Interface edits in a minibinder against a TetR/AcrR family regulator

The target is a TetR/AcrR family transcriptional regulator C-terminal domain-containing protein.

Target sequence: MQWSAGQVRDEQLVRLRKCLDPQRPPRPEDLERDLLALARARVALMTDFRDHFSLVRHIHGEAGHVPPEVLDAWQEAGPRRVSRELTVVLAALADHGLLDVHGDPAQATAHFMVLISAEIAQRSYWGVIPLSPEETDRITAVGVQTFLRAYGAAR

Starting binder sequence: MTLEEIAELVEELIEKGDFRDEMKEEFKKAIKSTRKVFRDAPRPDDDDDEEGEFRYFFGYEFFEEYLVFLAKMYEYEKRR

A model of the two together, with the target as the first chain:
């Protein structure tokens, strides 16, 4: 039986829309809380899914044996698709006056992802040597706050 | 398709493919631990658990990544 990627994508969209529905944006006072929940979930992946990241590191270490078109399909099925879905959400927040993305919602998405997780990923070697929960939470929270200083709408 | 159905399909593709034993074991570990995270995670329909909903969203992506990788590798290996 051939499984369909569209069926998995539909379930993911339903889940995302329950929490950050582009048609029903959060109240301004709830925006930081909602972005922090998203950020914490994203950062927690490295410790919650350690074996996933071990698999990814293993595949990349053998990149000479994996055809580029397979790696590209992987990127398209996961990271790029997730980025596009988040970009739709951030663009909608901007349309409702909660963010100012300066005409480039995809760049705002990229900055959000870097600000919340890149330091943690680098310092932990992508989960091999996890940071303390306290330091992880501090970096994540400051990342969201920094994002909102750059992309938050005035008031 | 349920997460269990996806996991069963992924496991089938692992066994059909011409992968080294080390690669098969890495996939099996990732599948097992990812299923455990979902089993132990707050339920997706809990109104008060936004972090859990986001975690489910991201974790579901991993199974799609595994499926796409294995299917593409299997097709590639069959052409050789």
């Amino acid at each position: 039986m051939q499984w369909s990627a569209g069926q998995v994508r539909d379930e993911q969209l339903v889940r995302l829309r329950k929490c950050l529905d582009p048609q029903r944006p959060p109240r301004p006072e709830d925006l930081e809380r909602d972005l922090l929940a998203l950020a914490r979930a994203r950062v927690a992946l490295m410790t919650d899914f350690r074996d996933h990241f071990s698999l990814v590191r293993h595949i990349h270490g053998e990149a000479g044996h994996v055809p580029p078109e397979v790696l590209d399909a992987w990127q398209e099925a996961g990271p790029r698709r997730v980025s596009r879905e988040l970009t739709v959400v951030l663009a909608a927040l901007a349309d409702h006056g909660l963010l100012d993305v300066h005409g480039d919602p995809a760049q705002a998405t990229a900055h959000f992802m870097v600000l919340i997780s890149a330091e943690i990923a680098q310092r932990s070697y992508w989960g091999v040597i996890p940071l303390s929960p306290e330091e992880t939470d501090r970096i994540t929270a400051v990342g969201v706050q920094t994002f909102l200083r750059a992309y938050g709408a005035a008031r | 398709m349920t997460l269990e159905e996806i996991a069963e399909l992924v496991e089938e593709l692992i066994e059909k493919g011409d992968f080294r034993d080390e690669m098969k074991e890495e996939f099996k570990k990732a599948i097992k631990s990812t299923r455990k995270v979902f089993r132990d995670a707050p339920r997706p329909d809990d109104d008060d658990d936004e972090e859990g909903e986001f975690r489910y969203f991201f974790g579901y992506e991993f199974f799609e990544e595994y499926l796409v990788f294995l299917a593409k590798m299997y097709e590639y290996e069959k052409r050789r």

All structures and outcomes described here are computed predictions, and no binding has been measured.

1. The first step applies A30I/E53R to the starting binder, the current lead. Binder Ala30 sits against target Asp51 and Leu55, while binder Glu53 touches target Cys19 and forms a salt bridge with Lys18. The predicted effect is strongly negative, and the edits are dropped. No reliable complex emerges; crowding by isoleucine or repulsion between arginine and target Lys18 could be responsible.

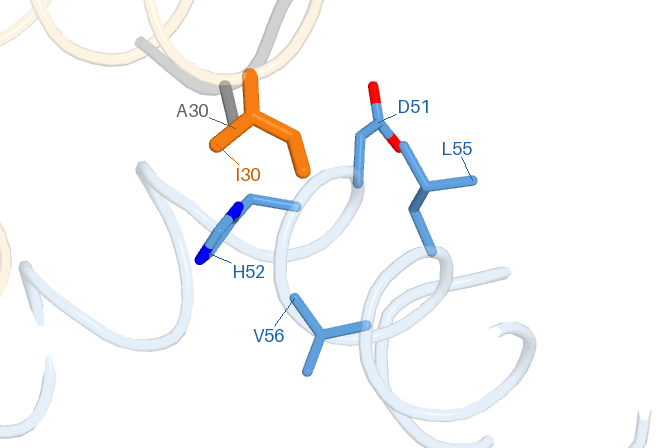
A30I, with the old side chain in gray, the new one in orange, and target Asp51, His52, Leu55 and Val56 in blue. In every panel, a dashed line is a polar contact in that particular model; some don't hold up in repeat predictions, and the text doesn't count them.

2. L9D/Y60H changes binder Leu9, which rests on target Trp3, and binder Tyr60, which meets target Glu11 and Gln12. The modelled interface deteriorates, so the current lead stands. The aspartate touches target Met1 instead, and the histidine keeps only Gln12. Lost nonpolar contact or the smaller ring may contribute.

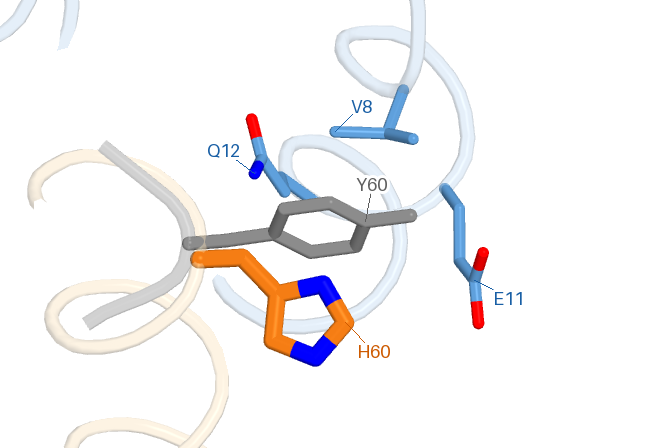
Y60H with target Val8, Glu11 and Gln12.

3. I6A/E50S shortens binder Ile6, next to target Val8, and binder Glu50, next to target Cys19, Ala37 and the like-charged Asp34. Predicted binding is essentially unchanged, and neither edit is kept. Alanine only grazes Val8, and serine retains just Cyd-free contact with target Cys19. Either these contacts matter little, or relief of repulsion offsets the lost packing.

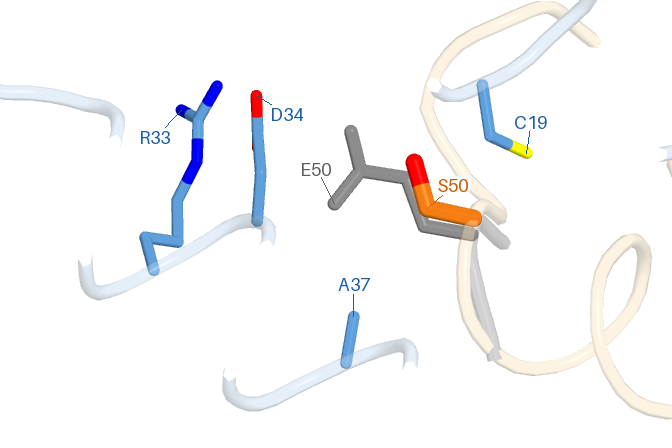
E50S with target Cys19, Arg33, Asp34 and Ala37.

4. V37W/F69Y enlarges binder Val37, beside target Asp48 and Phe49, and binder Phe69, among target Ile59, Val66, Val70 and Trp74. The predicted effect is neutral, leaving the current lead in place. Tryptophan meets target Leu45 and Phe49, and tyrosine hydrogen-bonds to target His58. Losses elsewhere, including the salt bridge from binder Arg20 to target Glu62, may cancel these gains.

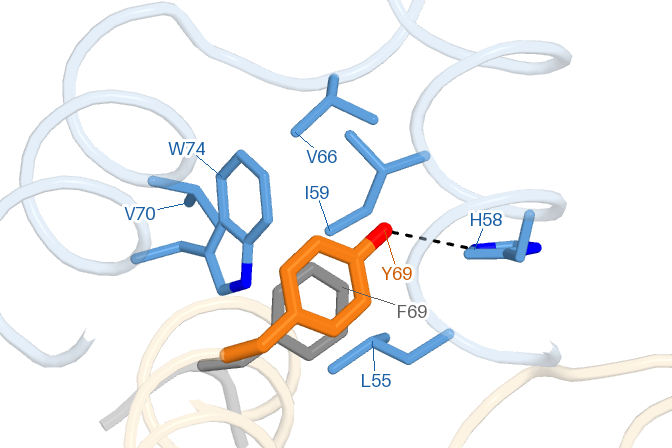
F69Y with target Leu55, His58, Ile59, Val66, Val70 and Trp74.

5. L9Q/E26Q replaces binder Leu9, on target Trp3, and binder Glu26, which touches target His58 and hydrogen-bonds to Ser54. The modelled interface holds steady, and the pair is not adopted. Binder Gln9 stays on Trp3 and adds hydrogen bonds to the target backbone, perhaps compensating as binder Gln26 gives up the Ser54 bond.

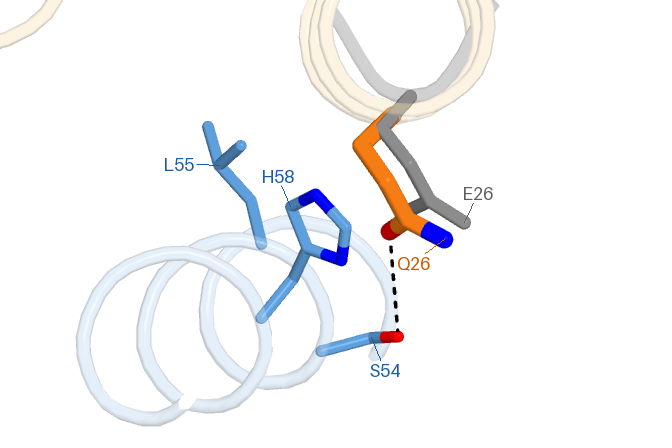
E26Q with target Ser54, Leu55 and His58.

6. F54M/M73I alters binder Phe54, surrounded by target Leu16, Cys19, Leu20, Ala37 and Leu38, and binder Met73, against target Pro67 and Val70. The pair is predicted to weaken binding and is discarded. The binder's placement becomes uncertain. Both replacements are hydrophobic, which suggests that shape matters at one or both sites.

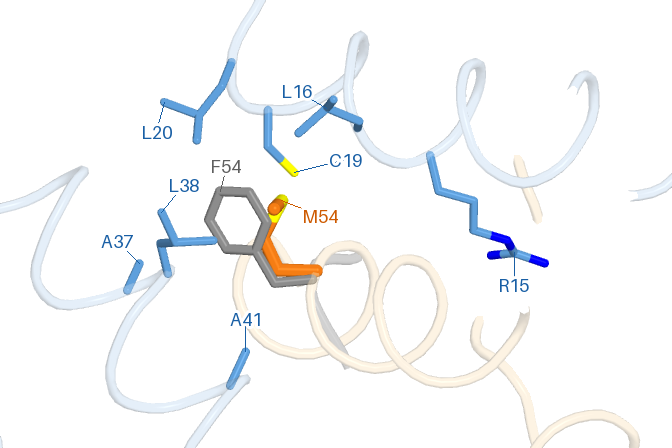
F54M with target Leu16, Cys19, Leu20, Ala37 and Leu38.

7. F38Q/F69H edits binder Phe38, which contacts target Phe49, and binder Phe69, amid target Ile59, Val66, Val70 and Trp74. The modelled interface deteriorates sharply, and the current lead is retained. New contacts cannot be assigned with confidence, but these more polar side chains probably suit the hydrophobic surfaces poorly.

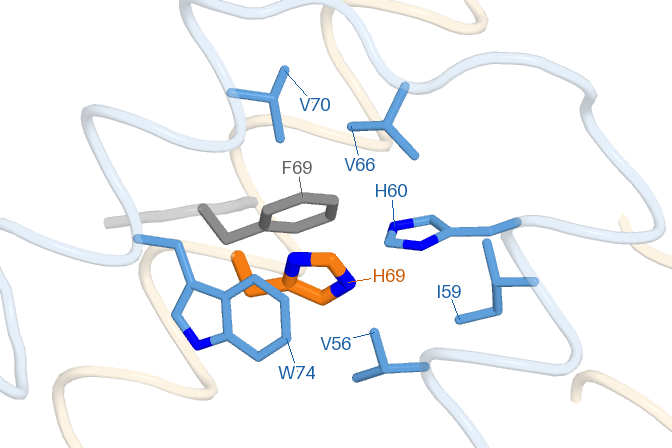
F69H with target Ile59, Val66, Val70 and Trp74.

8. E51M/F58Y changes binder Glu51, by target Arg40 and Ala41, and binder Phe58, a loop residue reaching target Leu38, Ala41, Arg42, Leu45 and Val82. Little change in binding is predicted, and the edits are set aside. Methionine keeps Ala41, while tyrosine keeps Leu45 and hydrogen-bonds to Arg42, possibly making up for reduced packing.

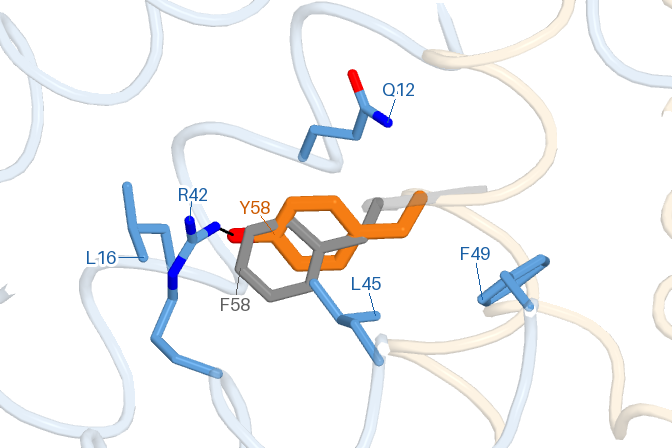
F58Y, with the old binder overlaid on the new pose, near target Gln12, Leu16, Arg42, Leu45 and Phe49.

9. E61D/E65F alters binder Glu61, against target Gly78 and Val82, and binder Glu65, which touches target Gly78 and hydrogen-bonds to Trp74. The predicted effect is negative, so the current lead stays. Aspartate gains a salt bridge to target Arg81 and a hydrogen bond to Gln12. Phenylalanine contacts target His52 and Trp74 but cannot keep the glutamate's hydrogen bond, a loss that may outweigh those gains.

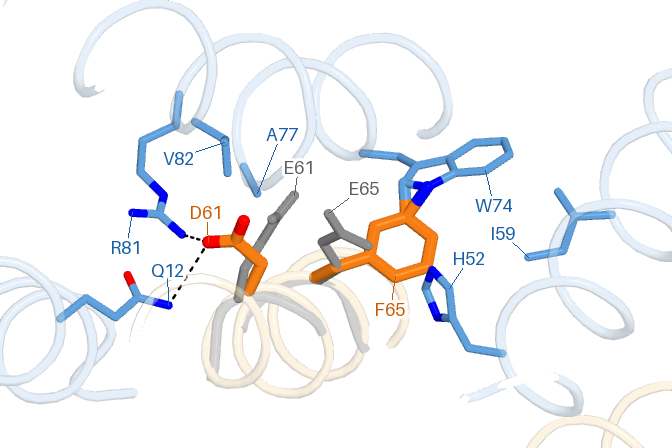
E61D/E65F with target Gln12, His52, Trp74, Arg81 and Val82.

10. T34R/R55F replaces binder Thr34, adjoining target Phe49, and binder Arg55, which forms a salt bridge with target Asp48. This step is predicted to weaken binding greatly and is rejected. The model finds no dependable arrangement. Removal of the salt bridge and a bulky cation beside Phe49 are both plausible causes.

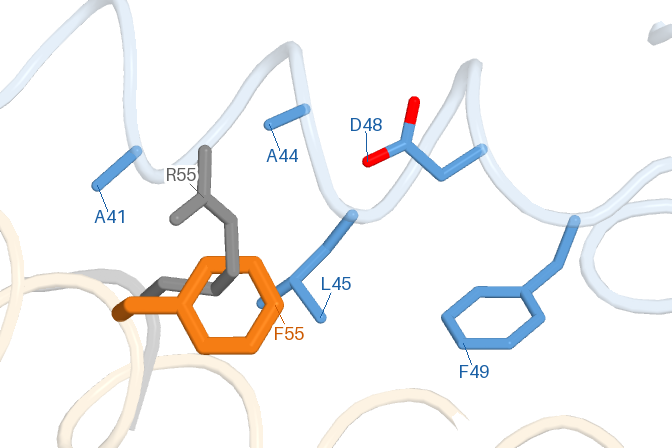
R55F with target Ala41, Ala44, Leu45, Asp48 and Phe49.

11. K29R/E61D changes binder Lys29, on target Asp51, and binder Glu61, on target Gly78 and Val82. The modelled interface improves, and this variant becomes the current lead. Arginine stays against Asp51, while aspartate touches target Gln12 and again forms a salt bridge with Arg81. That bridge may help, which would point to E65F as the liability in step 9, although no edit is tested alone.

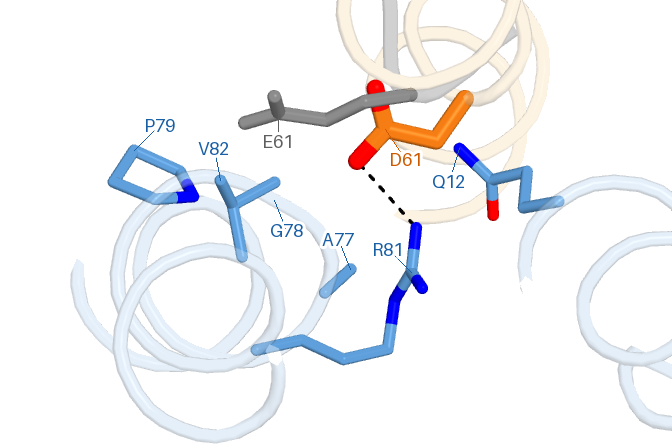
E61D with target Gln12, Gly78, Arg81 and Val82.

12. F62A/E64S trims binder Phe62, now against target Phe49, His52 and Phe53, and binder Glu64, against target Trp3, Ala5 and Val8. The edits are predicted to weaken binding and are not carried forward. Alanine reaches only His52, and serine has no lasting target contact. Removing a ring from the aromatic cluster probably accounts for part of the cost.

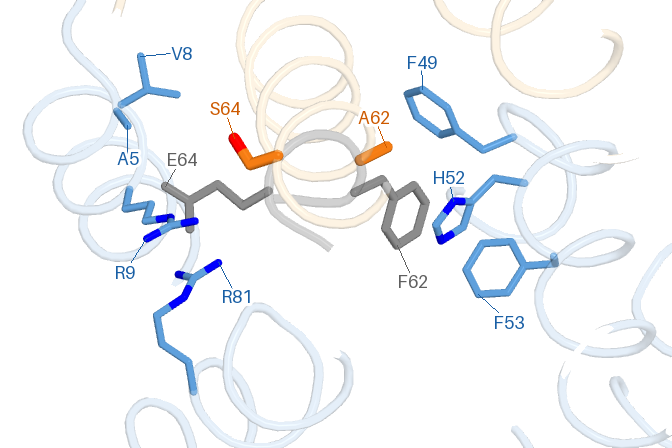
F62A/E64S with target Ala5, Val8, Phe49, His52 and Phe53.

13. E26A/F54R replaces binder Glu26, the partner of target Ser54 and His58, and binder Phe54, in the pocket around target Leu16, Leu20 and Leu38. The predicted effect is negative, and the current lead is unchanged. The binder shifts, with alanine on target Leu55 and His58 and arginine lacking a stable partner. The nonpolar pocket likely disfavors a charged side chain.

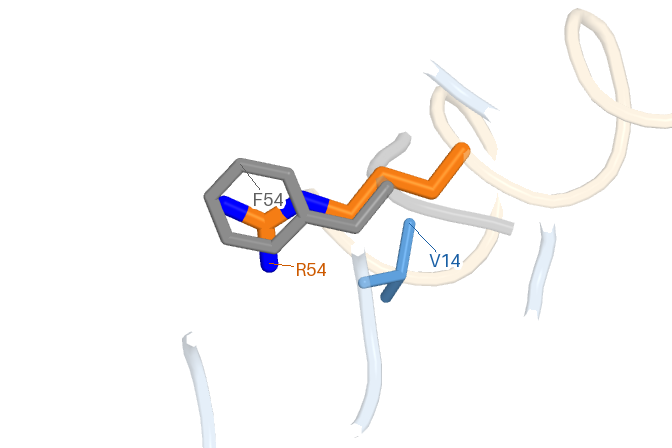
F54R, with the old binder overlaid on the new pose, and target Val14.

14. V10A/T34D edits binder Val10, which has no persistent target contact, and binder Thr34, beside target Phe49. The modelled interface improves greatly, and both edits join the current lead. Alanine still lacks a steady partner, and aspartate still touches Phe49. Elsewhere, binder Leu3, Phe38 and Arg43 gain target Ala5, Val8 and Trp3, respectively, while binder Glu53 leaves target Lys18. Contacts at the edited positions do not explain the gain, which may reflect rearrangement around the target's N-terminus.

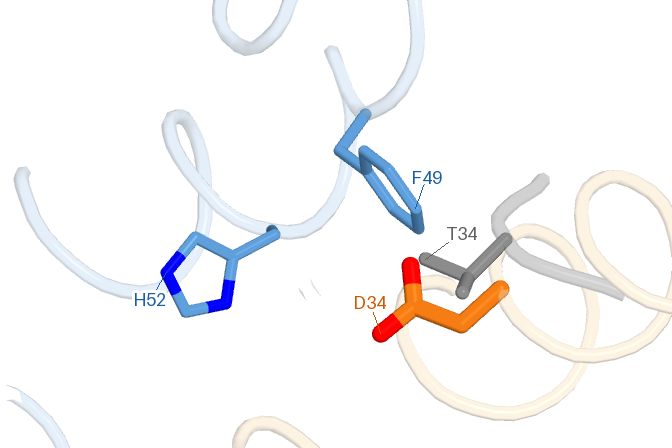
T34D with target Phe49 and His52.

15. E26R/F58L changes binder Glu26, still at target Ser54 and His58, and binder Phe58, among target Leu38, Ala41, Arg42, Leu45, Val82 and Leu86. The modelled interface deteriorates, and the pair is dropped. Arginine hydrogen-bonds to Ser54 and His58, whereas leucine retains only Ala41 and Leu45. An underfilled pocket is a likely cause, though the N-terminal target contacts gained in step 14 also disappear.

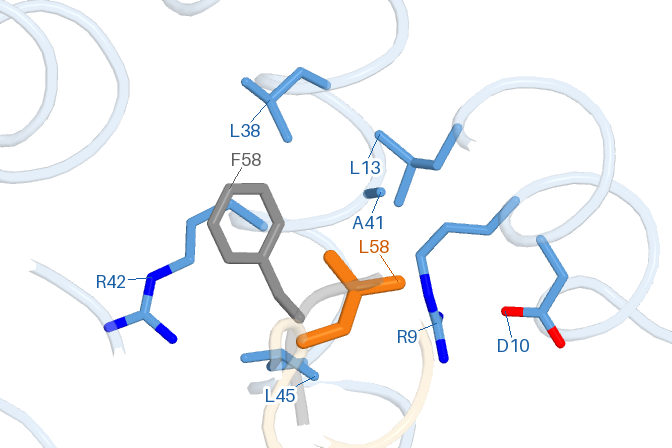
F58L with target Leu38, Ala41, Arg42 and Leu45.

16. F57H/Y60R alters binder Phe57, now on target Leu13 and Leu16, and binder Tyr60, which now touches target Arg9 and Val82 and hydrogen-bonds to Glu85. The predicted effect is negative, so the current lead remains. Histidine keeps Leu16 and hydrogen-bonds to the backbone of target Gln12, and arginine forms a salt bridge with target Glu11. These polar contacts apparently fail to repay the lost packing.

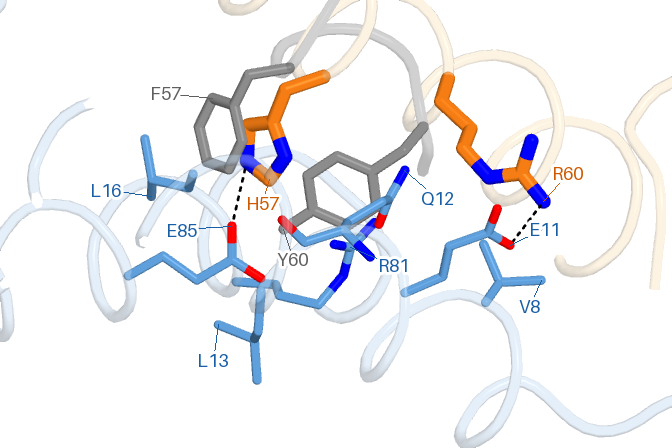
F57H/Y60R with target Glu11, Gln12, Leu13, Leu16 and Glu85.

The best design is that of step 14. It carries V10A/K29R/T34D/E61D, and its confidently modelled interface is much improved over the start.

Final binder sequence: MTLEEIAELAEELIEKGDFRDEMKEEFKRAIKSDRKVFRDAPRPDDDDDEEGEFRYFFGYDFFEEYLVFLAKMYEYEKRR

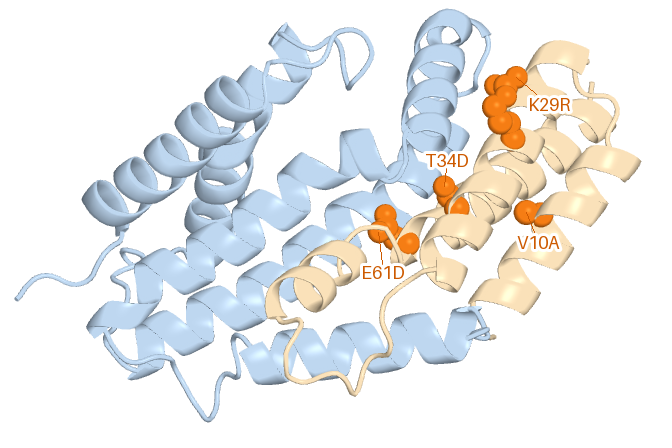
The whole final complex, with the target in pale blue, the binder in pale orange and side chains that differ from the start as orange spheres.

The predictions favor an aromatic binding face, although paired edits leave each position's role an inference. Binder Phe54, Phe57 and Phe58 cover the hydrophobic surface around target Leu16, Leu38 and Leu45, with binder Tyr60 alongside. Binder Phe62 meets target Phe49 and His52, and binder Phe69 lies among target Ile59, Val70 and Trp74. Tyrosine appears tolerated at binder positions 58 and 69.

Around this face, the predictions favor keeping binder Arg55 opposite target Asp48, binder Glu65 hydrogen-bonded to target Trp74, and possibly a small residue at binder position 30. They also favor the binder combinations Arg29 with Asp61 and Ala10 with Asp34. Polar partners can change, however: in the final model, target Arg81 pairs with binder Glu64 rather than binder Asp61. Binder positions 6, 37, 50 and 51 seem permissive. The edits to avoid are those that shrink the interface aromatics or replace them with histidine, glutamine or arginine, since every step containing one is predicted to weaken binding.